Side-chain preferences of a helical minibinder against ATG12

A tryptophan in the C-terminal loop of the ubiquitin-like protein ATG12 marked the site examined here, which also included aromatic residues on a strand and a loop bearing phenylalanine and serines.

Target sequence: MAAALLAPPASRKVVILFRSTGDAPILKQSKFKIAAGERFSKVIEFLRRQLHRDTLFLYVNSAFSPSPDDLIADLADAFAVDGKLIVNYACTHAWG

Starting binder sequence: QSMRERMIEIVKINLEEYAYIIRKLTRKAEEPGLSAKERAMINDDFRTMYEMQKAAIELLRELQ

Predicted structure:
Amino acid sequence: MAAALLAPPASRKVVILFRSTGDAPILKQSKFKIAAGERFSKVIEFLRRQLHRDTLFLYVNSAFSPSPDDLIADLADAFAVDGKLIVNYACTHAWG
Amino acid sequence: QSMRERMIEIVKINLEEYAYIIRKLTRKAEEPGLSAKERAMINDDFRTMYEMQKAAIELLRELQ
């Protein structure tokens, strides 16, 4: 029985490597482990709490900005490099 | 629907968002009484948005 192939996505973990771009602040911890069954909105939420910026842009590969509803498992399958999903982030300032 | 087609749709949405933010920055930059610090922050934000826009346009061309 291929039990590993039948495991629910929630039991799988994906390592996210955050990488700042532009003027975005550098995180103390650039690695974040998340369950593959989570949605990308959880990554956005995590980063917002860390950075205290109003506008945050996250992208994978060179420029693809995933939807908040994208499944982490799907993003990792499509874009992970060396077992890590690299998530670049950029910020803008709060205005008004 | 293929992953490529989904990426094209998302990148087009991202470009509309970037264009909206650039318009807001333009209006902000035209306000009277901006301090030097505020102007520097606006300039930083323009640079960020133009780089995001450039990268998204390049990706869209590769997908199409």

The binder faced this site with two helices. Each design was made from, and compared with, the best so far, termed the incumbent. All structures and effects on binding came from computational prediction, and none from experiment.

1. Binding after Asp45→Asn was predicted to be weaker. In the incumbent, this helix 2 aspartate lay against target Thr92 and His93 and hydrogen-bonded to Trp95 and to the side chain and backbone of His93. The variant could not be placed reliably, but the similar size of asparagine suggested that the carboxylate mattered.

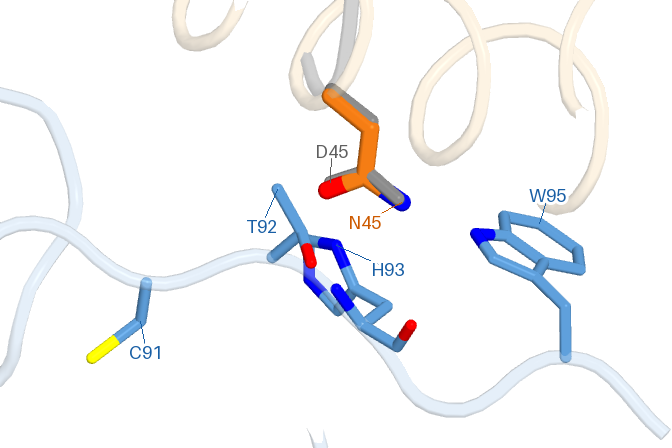
Asp45→Asn overlaid on the incumbent's pose, with the old side chain gray, the new one orange and target Thr92, His93 and Trp95 blue. The close-ups each come from a single predicted structure, whose polar contacts are dashed; the text follows the consensus of the predictions, so the two can differ.

2. The Met7→Leu + Met41→Arg form was predicted to grip the target less tightly. Met7, on helix 1, had touched target Phe64, while Met41, on helix 2, had rested on target His93 and Trp95. The new pose was uncertain, and neither edit could be blamed individually.

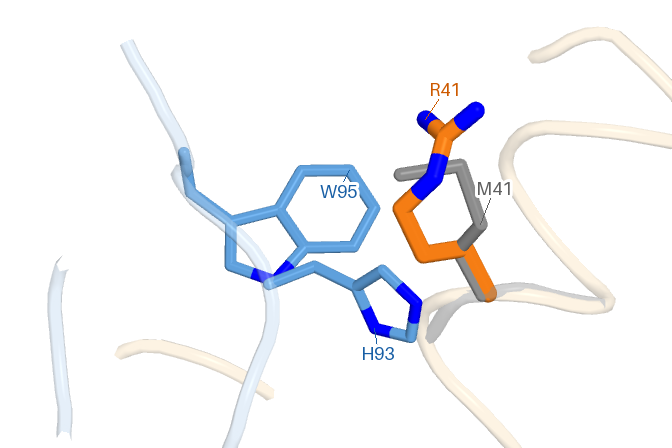
Met41→Arg overlaid on the incumbent's pose beside target His93 and Trp95.

3. The change Glu38→Arg + Ile42→Met loosened the binder's modelled hold. On helix 2, Ile42 had packed against target Trp95, which Glu38 only grazed. Disturbed packing around the indole was plausible, although no dependable pose emerged to show it.

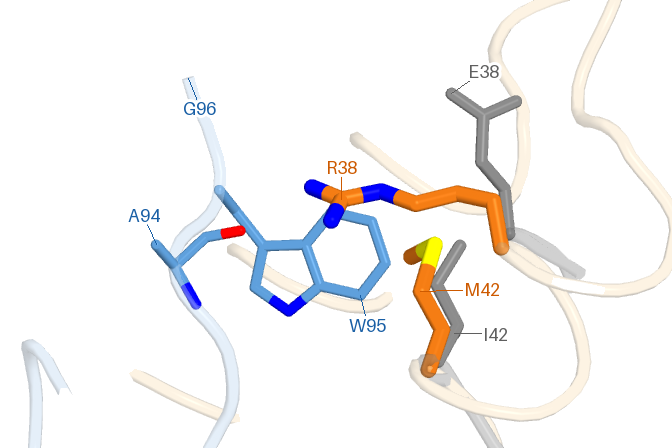
Glu38→Arg + Ile42→Met overlaid on the incumbent's pose near target Ala94, Trp95 and Gly96.

4. With Met7→Tyr + Asp45→Trp introduced, predicted affinity fell. Bulky rings replaced both a flexible partner of target Phe64 and the carboxylate bonded to target His93 and Trp95. Either could have contributed, and the geometry of the complex remained unresolved.

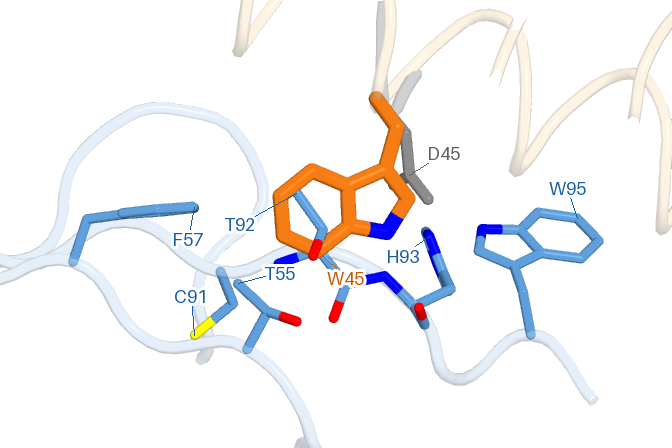
Asp45→Trp overlaid on the incumbent's pose among target Phe57, Thr92, His93 and Trp95.

5. Computed binding after Asn14→Met + Asp44→Ser was about the same, and the incumbent stayed. Asn14, on helix 1, had brushed target Ser65, and Asp44, on helix 2, had sat near the like charge of target Asp23. The binder adopted a different pose in which neither new residue made steady contact, so any relief of repulsion brought no net gain.

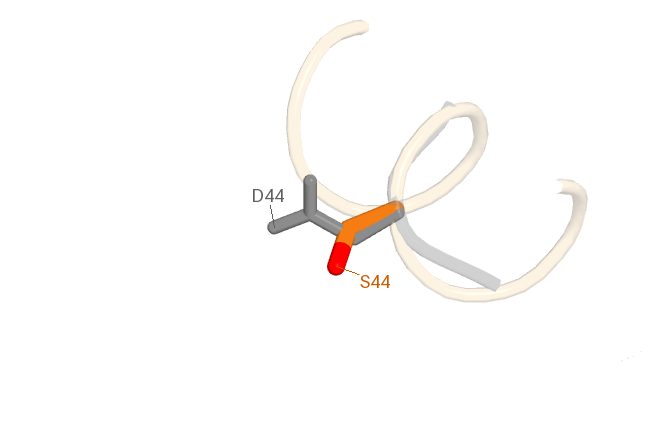
Asp44→Ser with the old binder laid onto the new pose and no target residue near enough to draw.

6. The Thr48→Leu form was expected to grip about as tightly and was not retained. On helix 2, threonine had skimmed target Ala90, Cys91 and Thr92, whereas leucine packed against Ala90 and Trp95. The pose shifted, adding contacts with target Ala78 and Ser65 and moving the salt bridge of binder Arg6 from target Asp70 to Asp74. Binder Ile21 and Lys28 left target Phe57 and Trp95, respectively, perhaps cancelling the gains.

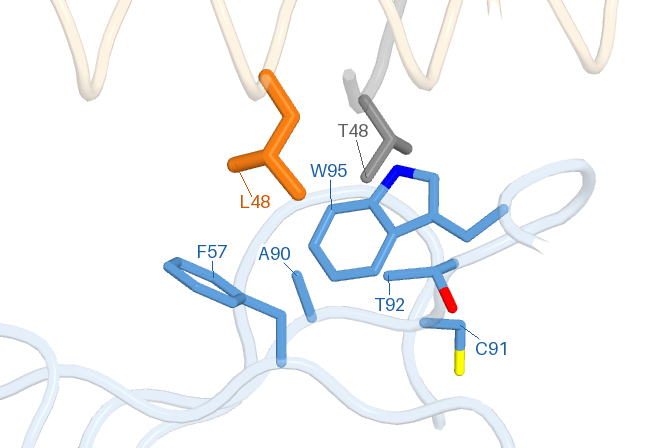
Thr48→Leu beside target Ala90, Cys91, Thr92 and Trp95.

7. The change Met52→Leu tightened the predicted hold, and this design became the incumbent. Both side chains packed from helix 2 against the target's strand residues Phe57 and Tyr59, so the contacts alone did not explain the gain. The branched, less flexible leucine may have fitted these rings at a smaller entropic cost.

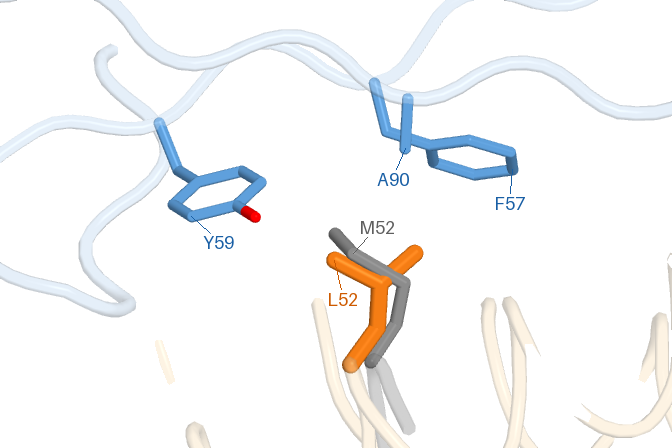
Met52→Leu with target Phe57, Tyr59 and Ala90.

8. With Val11→Ile introduced, computed affinity held roughly steady, and valine was kept. The added carbon turned a glancing contact between this helix 1 position and target Phe64 into fuller packing, without evident benefit.

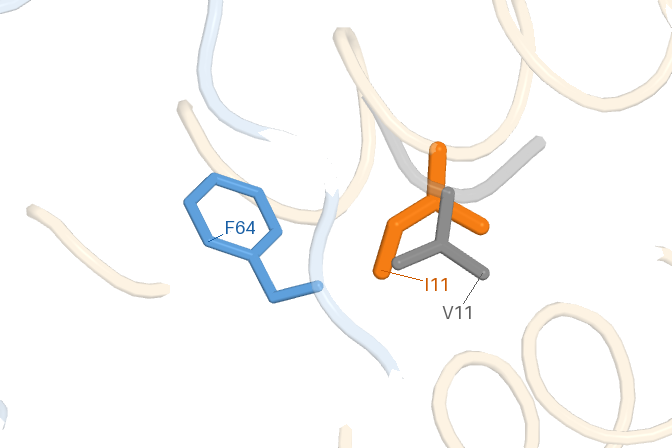
Val11→Ile next to target Phe64.

9. Binding after Asn14→Ser was modelled as weaker. Where asparagine had only grazed target Ser65, serine hydrogen-bonded to its backbone and touched Phe64. However, the pose shifted: binder Met7 exchanged target Phe64 for Ala78, and binder Met41 lost target Trp95. These lost aromatic contacts may have outweighed the new bond.

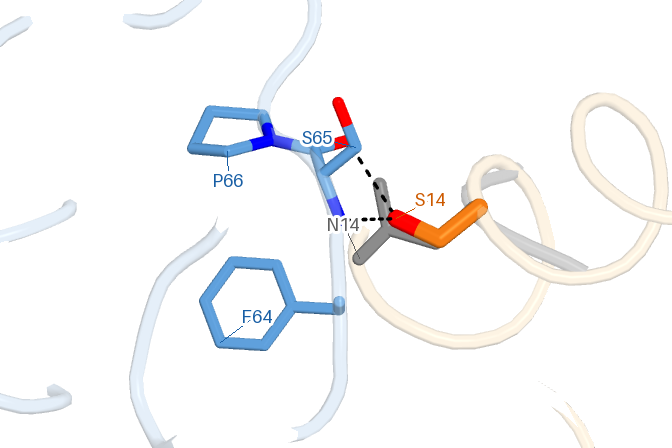
Asn14→Ser near target Phe64, Ser65 and Pro66, with the old binder laid onto the new pose.

10. The Ile10→Gln form was predicted to grip far more tightly and became the incumbent. Glutamine preserved this helix 1 position's contact with target Phe64 and also reached Ser67. A longer side chain with a polar tip probably suited the serine-bearing loop, although the added contact hardly explained so large a gain.

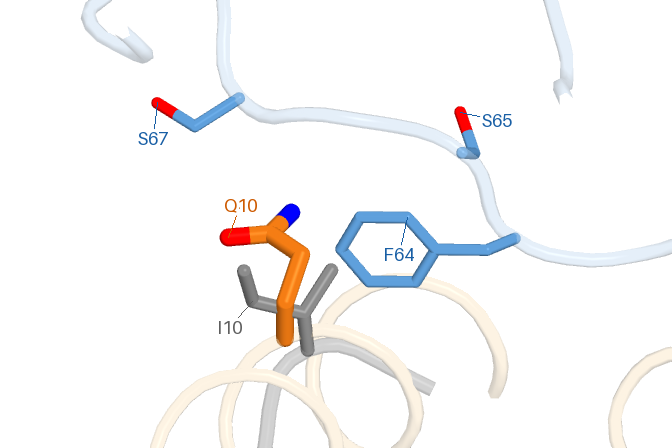
Ile10→Gln with target Phe64, Ser65 and Ser67.

11. The change Tyr18→Trp + Met49→Arg made the computed hold far looser. Tyr18, on helix 1, and Met49, on helix 2, had both leaned on target Phe57, with Met49 also meeting target Thr92. No trustworthy pose was obtained; extra bulk, a charge in nonpolar surroundings, or both could have been responsible.

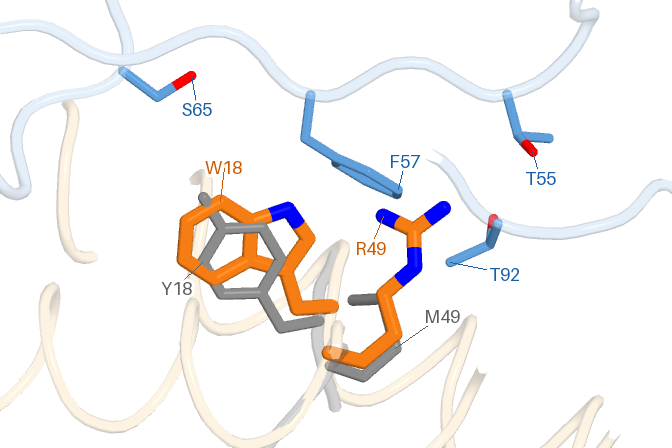
Tyr18→Trp + Met49→Arg overlaid on the incumbent's pose, with target Thr55, Phe57, Ser65 and Thr92.

12. With Asp45→Asn introduced into the current incumbent, predicted affinity fell. Asparagine still touched target Thr92 and His93 and bonded to the His93 backbone, but lost the hydrogen bonds to the His93 and Trp95 side chains. A new bond from binder Asp44 to target His93 did not compensate, suggesting that both carboxylate oxygens were needed as acceptors at position 45.

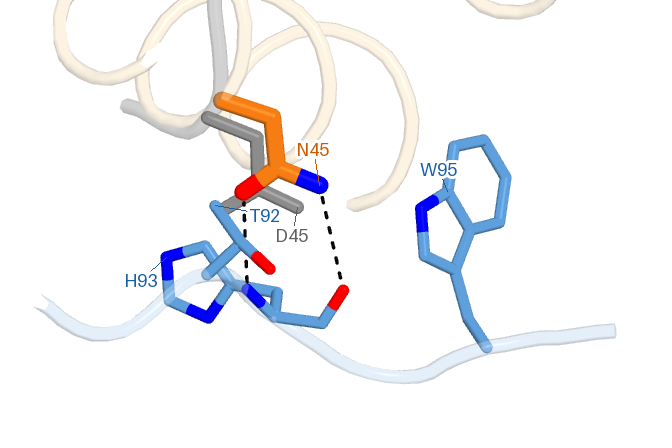
Asp45→Asn among target Thr92, His93 and Trp95.

13. Predicted binding after Asp44→Ser + Ala55→Leu was stronger, and both helix 2 edits were carried forward. Ser44 replaced a like-charge approach to target Asp23 with a hydrogen bond, while Leu55 reached target Tyr59 where alanine had touched Ala63. On helix 1, Asn14 switched its hydrogen bond from the backbone to the side chain of target Ser65, and Gln10 and Val11 lost target Ser67 and Phe64, respectively. Relieved repulsion and added nonpolar packing were both plausible causes, but neither edit was tested alone.

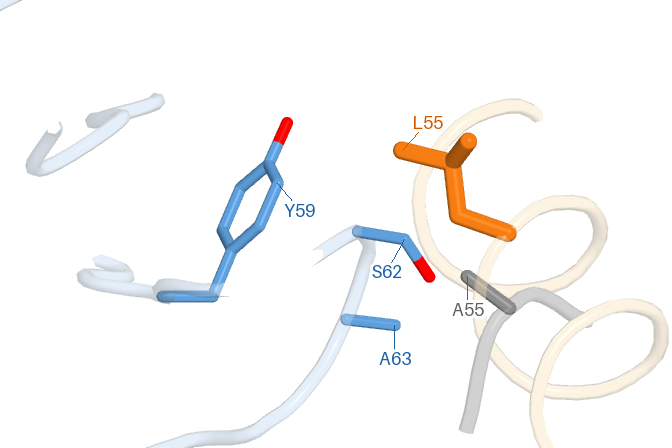
Ala55→Leu beside target Tyr59, Ser62 and Ala63.

14. The Ile42→His form was modelled as gripping far less tightly. Histidine failed to maintain isoleucine's contact with target Trp95, which also lost its packing with binder Glu38 and its hydrogen bond to binder Asp45. The branched aliphatic side chain had apparently held the indole in place for its neighbours.

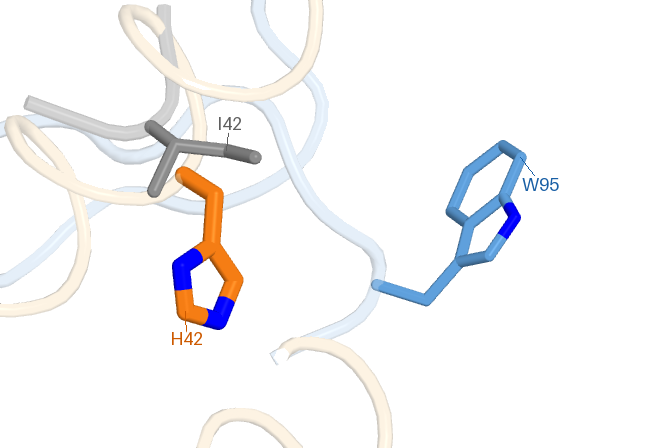
Ile42→His next to target Trp95.

15. The change Glu38→Lys left the predicted hold neither appreciably tighter nor looser, and was not adopted. Both residues lay against target Trp95, presumably through their methylene groups. This tolerance of charge reversal hinted that Ile42→Met had been the costlier edit in design 3.

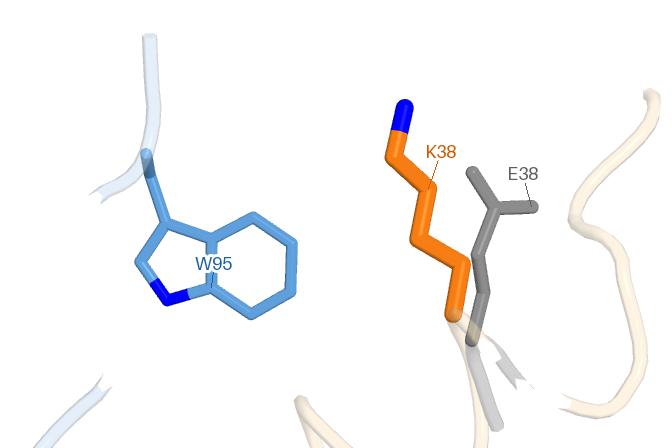
Glu38→Lys next to target Trp95.

16. With Gln10→Arg + Thr48→Val introduced, computed affinity changed little, and the incumbent stood. Arg10 kept target Phe64, reached Ser67 and hydrogen-bonded to the backbone of Ser65 and Pro66, while Val48 touched target Thr92 as threonine had. Binder Val11 and Leu55 gained packing, but Asn14 lost its bond to target Ser65 and binder Met49 left target Thr92, possibly balancing the gains.

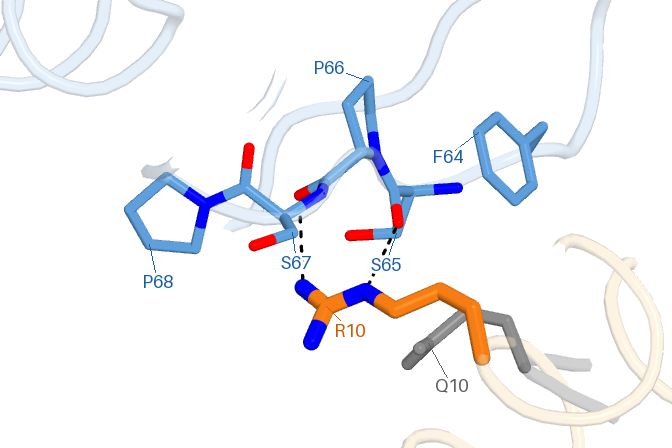
Gln10→Arg along target Phe64, Ser65, Pro66 and Ser67.

The best design overall was design 13, which carried Ile10→Gln + Asp44→Ser + Met52→Leu + Ala55→Leu and was predicted to bind far more strongly than the starting binder.

Final binder sequence: QSMRERMIEQVKINLEEYAYIIRKLTRKAEEPGLSAKERAMINSDFRTMYELQKLAIELLRELQ

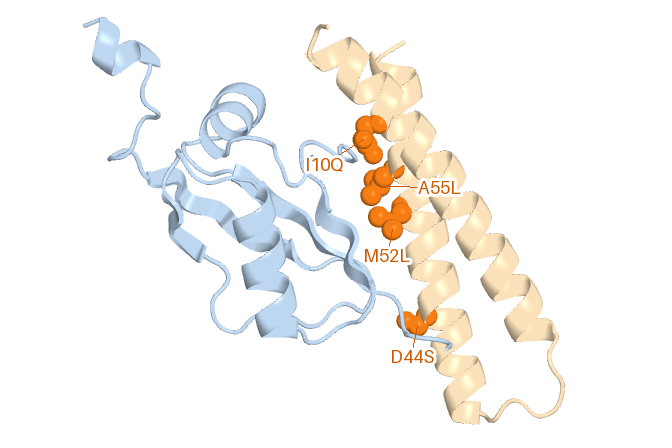
The final complex, with the target pale blue, the binder pale orange and side chains differing from the start as orange spheres.

Around target His93 and Trp95, the predictions favored a carboxylate at binder position 45 and a branched aliphatic residue at 42, accompanied by Met41. Over target Phe57 and Tyr59, they favored a largely nonpolar surface formed by binder Tyr18, Ile21, Met49, Leu52 and Leu55. At the target's Phe64 loop, flanked by binder Met7 and Leu59, they preferred a long, polar-tipped residue at position 10 and asparagine over serine at 14. Target Asp70 and Asp23 were met by binder Arg6 and Arg47, respectively, with neutral Ser44 also bonding to the latter aspartate, although Ser44 and Leu55 were supported only as a pair.

The predictions disfavored an amide at binder position 45, histidine at 42, and tryptophan at 18 combined with arginine at 49. Positions 11, 38 and 48 tolerated modest variation, and additional local contacts offered little when they shifted the binder away from the target's aromatic rings.